The target is the antibiotic biosynthesis monooxygenase of Aliiruegeria, possibly a single domain of it.

Target sequence: MKPPVYSLVDFKVRTEKLGYARRRMRKAEQFARSKPGVLQFHFLQDHADPTVFTGYGIFASNDDLDSYRSSMQEMSENDSEFNDMLDPKLPMSVRVLDRI

Starting antibody Fv, with heavy (HC) and light (LC) chains each numbered sequentially: VH: EVKLHQSGAELVNPGASVKISCKAPGYTSTNNPIEWVKQRPGHGLEWIGEIDPSGVFINYNEKFKDKATFTADTSSNTAYMQLSSLTSDDSAVYYCAKLAGFYWGQGTTVTVSS VL: DIELTQSPSSMYASLGERVTITCKASQDEWVYVNWFQQKPGKSPKTLIYHTDKLADGVPSRFSGSGSGQDYSLIISSLEFEDMGIYYCLQESSDSLTFGGGTKLELK

Co-folded model of the target and the binder:
């Protein structure tokens, strides 16, 4: 069948919310890993700048990635605290990648 | 200037339950969670857990998972902690705190009678 | 679980003395350490947040430092009002953990 799809999501959290954001991200990893077609998911913290993070995901298909994204978008629309922890000074960036 | 205000002292029987309130003006705005902390006489501080203003994110210290239950009422800017099946080990001062802004409630003393 | 070992559990010191209180984390993880002071019958008060940042209204004689597993609170010159119990706090991705406390008394 088709090879898996990779996703990298880079973002920054507000300094004053860093501890809280890390605890939220630990729970969000569990949610992501429970979704169908999510093969791996980790939140990774930048070694040099502790406020910078990468969501690293491997999905069985583009449809699984889209399903996951729809679930996360619906969640964020209903949770103002989730959106408030992000630092808009570094806009979220998303890359969808294929393995060579 | 905005402070956390907790409900008053409780004297309760063993096996009963108690519900402590923490009023936090502005709690429902974009704020960090309310933290709950236990301090037994002559002992240190112990984290019980936390709840965000929406009540969606709740995180318990595993040690207190069967003892404490958190709720929140956004309309009154109040967080609650219920302690169940009280024993003498539950006699303590209980604090609510908001680490962003570094506010602590005045504490609520719970005394479980013998 | 992360454990936070605070030392000493109690101490006596003279006015003007340099005082150092330590906390050691059980794991070498990226963590914040905050420091609090508690006077008898009062709620805790934040002194230091994010390891080395002084809270508003806290005298400059207080400072914090540390990295990895080892963290310190320093009072450069002890004053009478500094008596009380000091706690460290570590925030991790799972929990918040307090140190055991340090009771600071005048000689």

All complexes here were modeled, and the binding outcomes drawn from them are predictions rather than measurements.

The starting antibody served as the reference for the first design, HC P33G. In CDR-H1, the proline ring lay against Y20 on a target helix. Predicted affinity fell sharply. The glycine variant could not be placed on the target with confidence, so it offered no contacts to interpret. Glycine removes both a nonpolar surface and a restraint on the backbone, and either loss could have mattered.

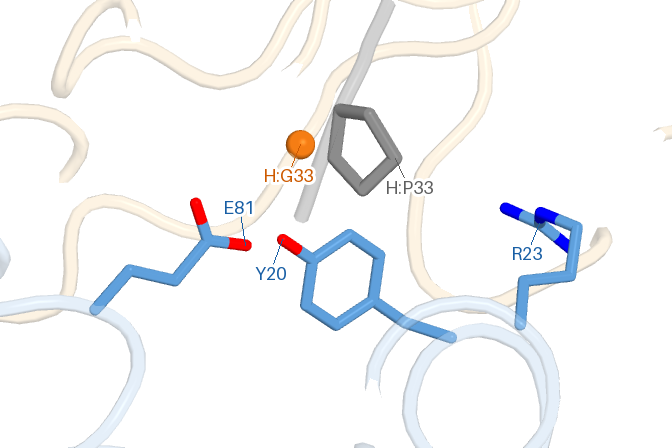
HC P33G is shown with target Y20, R23 and E81, with the old side chain in gray, the new residue in orange and the target's residues in blue. Only one of the repeated predictions is pictured each time, with dashes for its possible hydrogen bonds; the discussion ignores those that don't recur across predictions.

HC D52S changed a CDR-H2 aspartate that formed a salt bridge with target R24 but also sat near the like-charged target D79. This design was expected to be a much stronger binder and became the reference. The serine only grazed target Y20 and E81, while the backbone of nearby HC S54 gained a hydrogen bond to E81. Removing a negative charge beside the target's acidic residues probably outweighed the lost salt bridge.

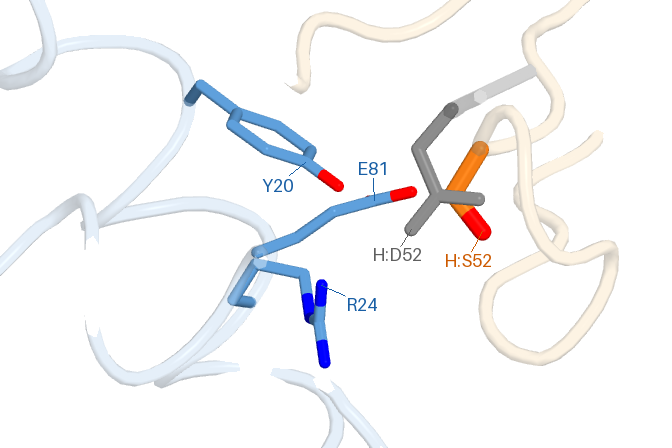
HC D52S is shown with target Y20, R24 and E81.

With HC S52 in place, HC P33G again removed the ring that rested on target Y20. The design scored below the reference. The glycine backbone made a hydrogen bond to target E81, HC N31 made one to target S80, and HC S54 gave up its bond to E81 and settled against target D79. These rearranged contacts apparently could not make up for the proline's packing and rigidity.

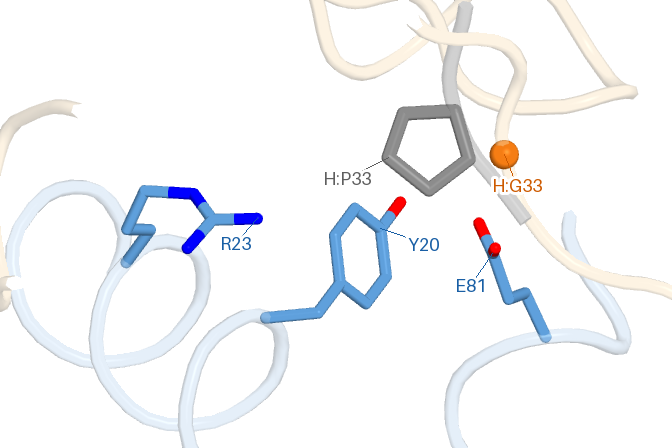
HC P33G is shown with target Y20, R23 and E81.

In CDR-L3, LC S93L replaced a serine that was hydrogen-bonded to target R26. Predicted affinity held level, and the reference kept its serine. The leucine lay against target R22 and R26. Arginine has a hydrocarbon stem beneath its charged tip, so nonpolar contact may have been a fair exchange for the hydrogen bond.

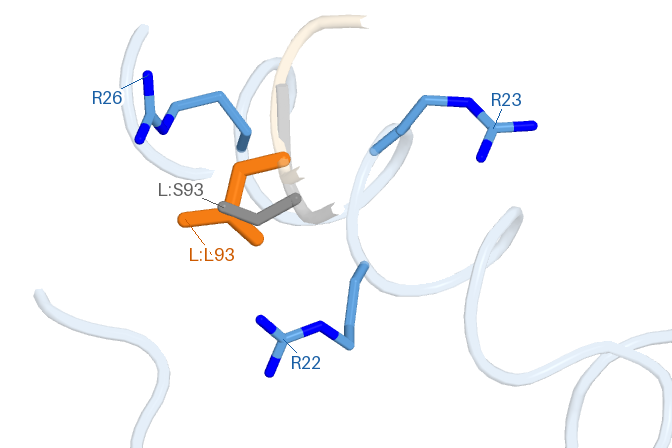
LC S93L is shown with target R22, R23 and R26.

LC S93R put a positive charge in place of the same serine and its bond to target R26. This design scored about even with the reference. The new arginine sat close to the like charges of target R22 and R26, so the contacts did not explain the absence of a penalty. Perhaps the position was open enough for water to screen the repulsion.

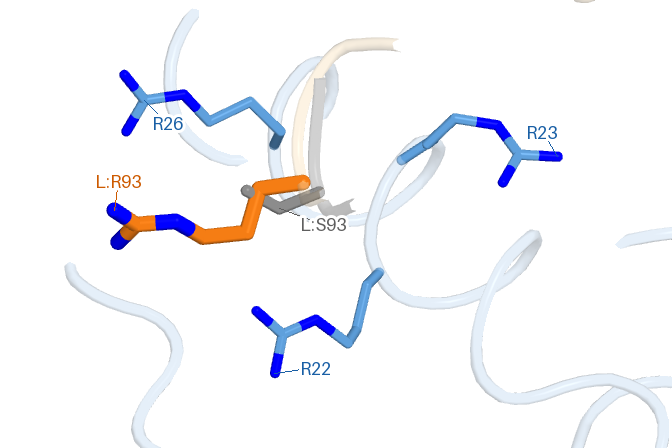
LC S93R is shown with target R22, R23 and R26.

HC N32Q lengthened the CDR-H1 asparagine that formed a hydrogen bond with target K17. The design was expected to bind about as well as the reference. Glutamine kept the neutral amide but only brushed K17, which suggested that this particular hydrogen bond contributed little.

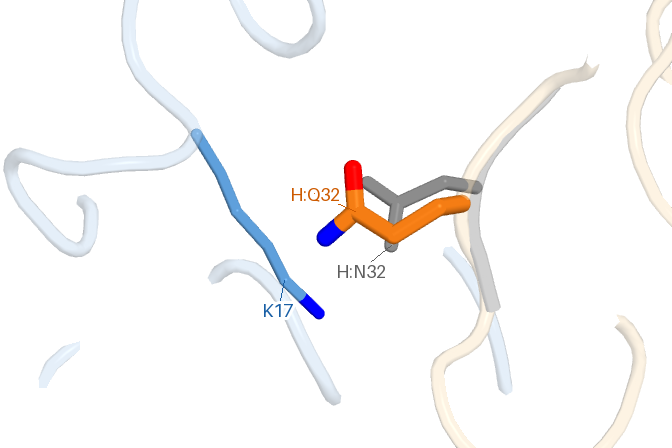
HC N32Q is shown with target K17.

HC S52R exchanged the small serine, in light contact with target Y20 and E81, for a long, positive side chain. The design scored far below the reference, and no reliable binding arrangement emerged. An arginine might have paired with target D79 or E81, but it may have been too bulky for the space, and it would also have brought its charge near target R24.

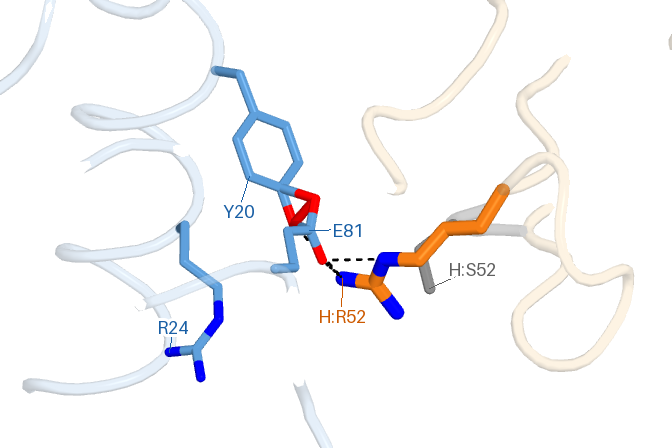
HC S52R is shown with target Y20, R24 and E81.

HC P33Y put a large aromatic side chain where the proline met target Y20. Predicted affinity dropped steeply, and the modeled complex was too uncertain to read. Since glycine had also fared poorly, the position probably depended on proline's compact shape and constrained backbone, which neither a smaller nor a larger residue reproduced.

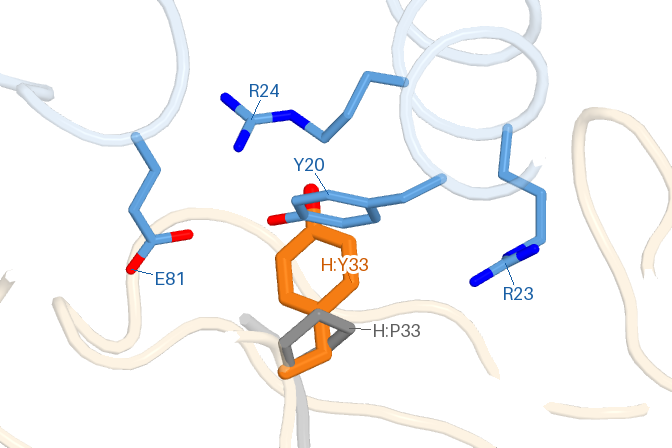
HC P33Y, laid onto the earlier design's pose, is shown with target Y20, R23, R24 and E81.

HC N32R replaced the asparagine bonded to target K17 with arginine. This was expected to be a weaker binder than the reference. The arginine lay against target Y20 but came close to the positive target R23, and the backbone of HC N31 lost a hydrogen bond to K17. Because neutral glutamine had been tolerated, the added charge or greater length was the likely cause.

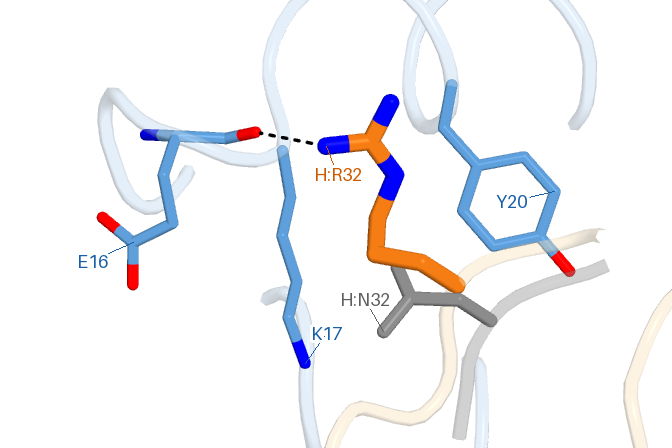
HC N32R is shown with target E16, K17 and Y20.

LC V31I added a methyl group to a CDR-L1 valine that made only glancing contact with target L18, G19 and R22. Predicted affinity was essentially unchanged. The isoleucine found no lasting contact with the target, so the extra nonpolar surface seemed to have nothing to bury itself against.

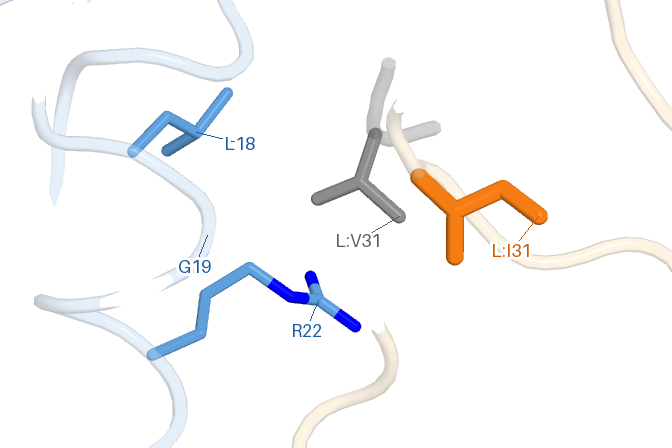
LC V31I is shown with target L18, G19 and R22.

LC S93K swapped the serine bonded to target R26 for lysine. The design scored on a par with the reference. The lysine rested against R26, trading the hydrogen bond for packing much as leucine had. With both lysine and arginine accepted, this position appeared insensitive to positive charge despite its basic neighbors.

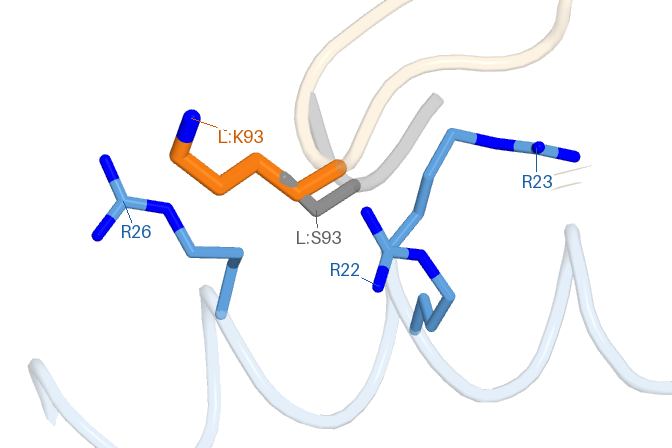
LC S93K is shown with target R22, R23 and R26.

In CDR-H2, HC N59R changed an asparagine that lay just within reach of target R23 and K27. A much weaker binder was predicted, with no dependable placement on the target. The reason could only be inferred: a long, positive side chain facing these basic residues may have repelled them or crowded the nearby interface.

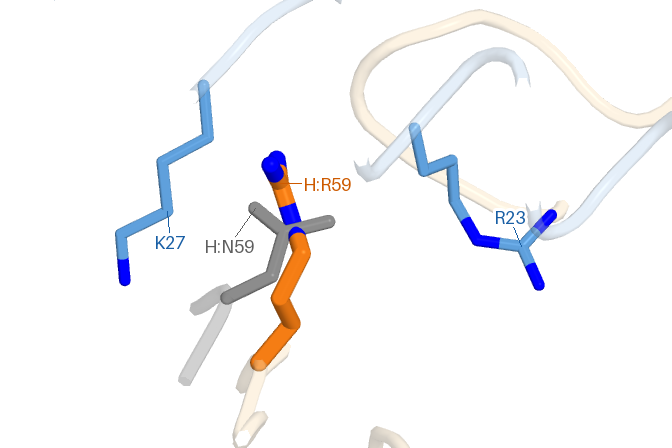
HC N59R is shown with target R23 and K27.

HC S52G removed the serine side chain that grazed target Y20 and E81. Predicted affinity stayed about the same, and serine was retained. Glycine made similarly faint contact, while HC E50 gained packing against Y20 and HC S54 formed a hydrogen bond to target D79. The serine hydroxyl thus seemed dispensable, supporting the idea that the earlier gain came mainly from removing the aspartate.

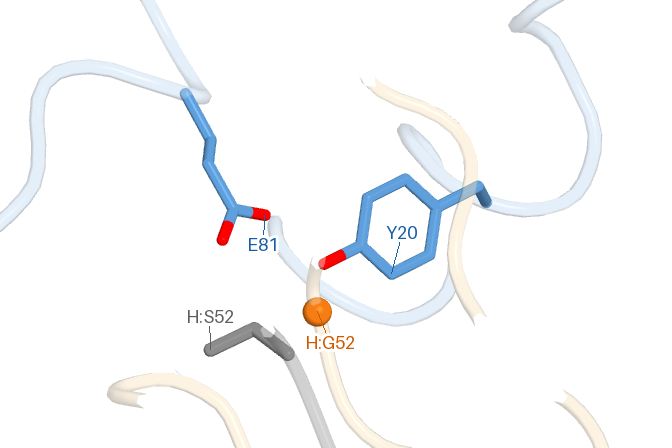
HC S52G is shown with target Y20 and E81.

HC F57Y added a hydroxyl to the CDR-H2 phenylalanine that lay across target Y20, R23, R24 and K27. The design scored level with the reference. Tyrosine kept the packing against Y20, R24 and K27, though not R23, and gained no hydrogen bond. The aromatic ring common to both residues probably did the useful work, covering the target tyrosine and the stems of its basic neighbors.

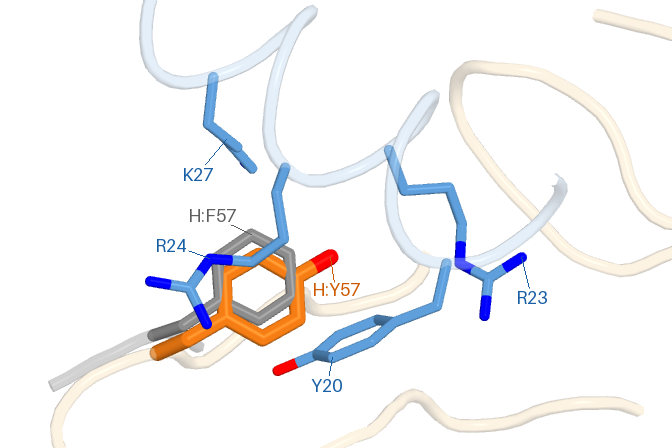
HC F57Y is shown with target Y20, R23, R24 and K27.

LC S93T added a methyl branch to the serine that bonded to target R26. The design was expected to be neither a stronger nor a weaker binder. Threonine formed a hydrogen bond with target R22 instead and leaned against R26. Polar, nonpolar and positive side chains had now all fared alike here, suggesting that no particular contact at this position was decisive.

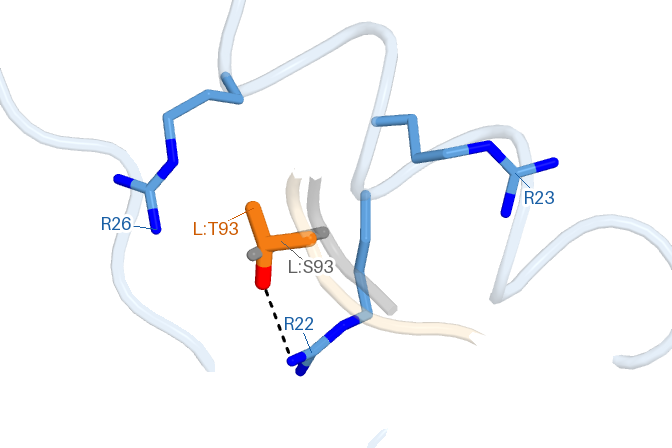
LC S93T is shown with target R22, R23 and R26.

HC S52L placed a branched, nonpolar side chain where serine lightly met target Y20 and E81. Predicted affinity fell. The leucine pressed against E81, but HC P53 lost its packing on that glutamate and the HC S54 backbone lost its hydrogen bond to it. Leucine probably held the loop away from the target. Taken with the aspartate, arginine and glycine results, this pointed to a need for a small, uncharged residue.

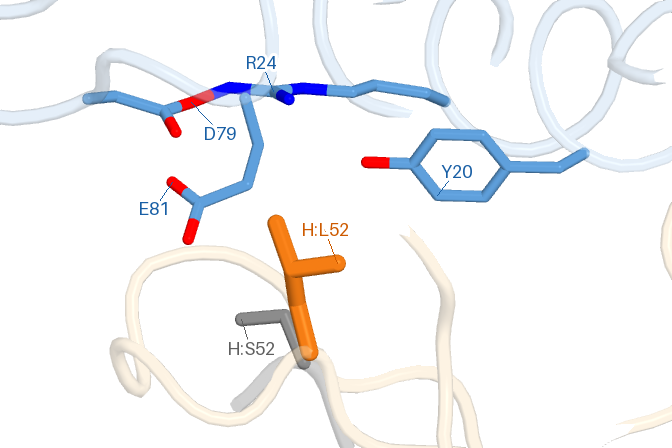
HC S52L is shown with target Y20, R24, D79 and E81.

LC D94E lengthened a CDR-L3 aspartate that formed a salt bridge with target R26. The design scored above the reference and took its place, carrying HC D52S forward. Glutamate kept the salt bridge and also packed against R26. The extra methylene likely let the side chain lie along the arginine while still pairing with its charge.

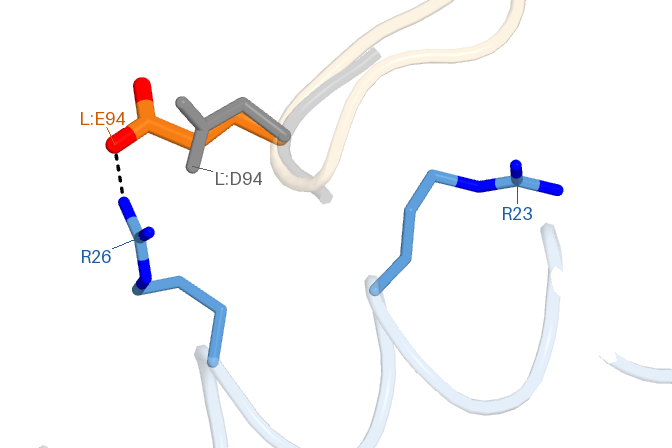
LC D94E is shown with target R23 and R26.

On the reference holding HC S52 and LC E94, HC P33G once more removed the proline that lay against target Y20. Predicted affinity fell a long way. Glycine had no stable contact with the target, and the losses spread: the HC T30 backbone bond to target K17, the packing of HC N31 on target E81, and the salt bridge from HC E35 to target R23 all disappeared. This suggested that the proline helped position CDR-H1 and its neighbors as well as touching Y20.

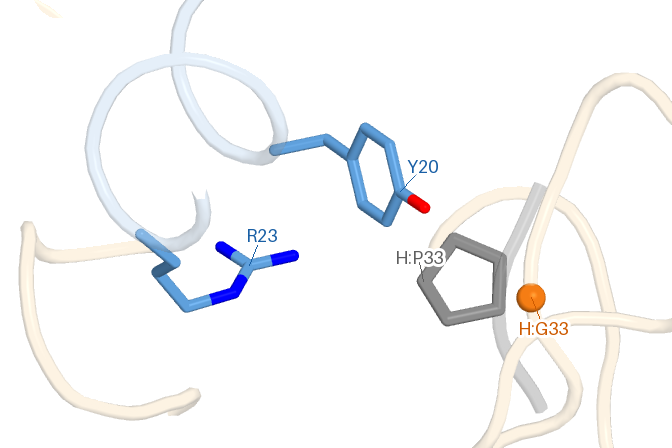
HC P33G is shown with target Y20 and R23.

The best design overall combined HC D52S with LC D94E. It was expected to be a much stronger binder than the starting antibody, although its modeled interface was only moderately certain.

Best design: VH: EVKLHQSGAELVNPGASVKISCKAPGYTSTNNPIEWVKQRPGHGLEWIGEISPSGVFINYNEKFKDKATFTADTSSNTAYMQLSSLTSDDSAVYYCAKLAGFYWGQGTTVTVSS VL: DIELTQSPSSMYASLGERVTITCKASQDEWVYVNWFQQKPGKSPKTLIYHTDKLADGVPSRFSGSGSGQDYSLIISSLEFEDMGIYYCLQESSESLTFGGGTKLELK

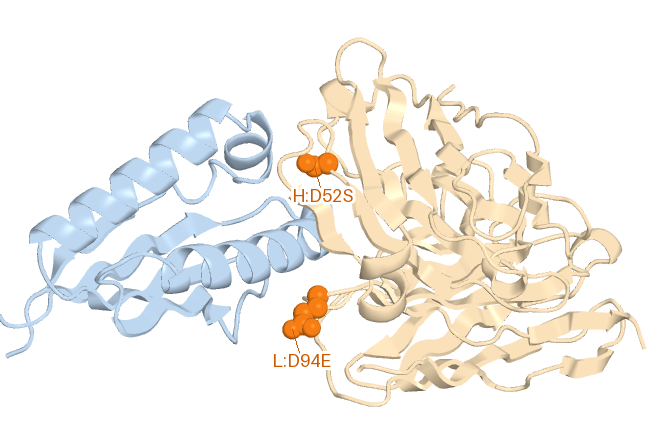
The whole final complex is shown with the target in pale blue, the binder in pale orange and the side chains that differ from the start as orange spheres.

Against this target, the predictions favored a binder that met the basic helical stretch from K17 to K27 with acidic side chains and well-fitted rings. In the best model, target R23 formed salt bridges with HC E35, HC E50 and LC E91, and target R22 paired with LC E29. LC W30 and LC Y32 covered target L18. None of these binder residues was edited, so their importance rested on the modeled contacts alone. At LC 94, facing target R26, glutamate was preferred to aspartate, probably because it supplied packing as well as charge.

Around target Y20, the predictions favored proline at HC 33 and accepted either phenylalanine or tyrosine at HC 57. At HC 52, near target D79 and E81, they favored a small, uncharged residue, serine or glycine, which seemed to let CDR-H2 approach closely enough to hydrogen-bond with that acidic patch. HC 32 accepted either neutral amide, LC 31 accepted valine or isoleucine, and LC 93 took every replacement tried without a gain.

The changes to avoid, by these predictions, were glycine or tyrosine at HC 33, charge or bulk at HC 52, and arginine at HC 32 or HC 59, both within reach of the target's basic residues. A salt bridge was also best judged with its surroundings in mind, since the largest predicted gain came from giving one up where the same carboxylate sat beside a like charge.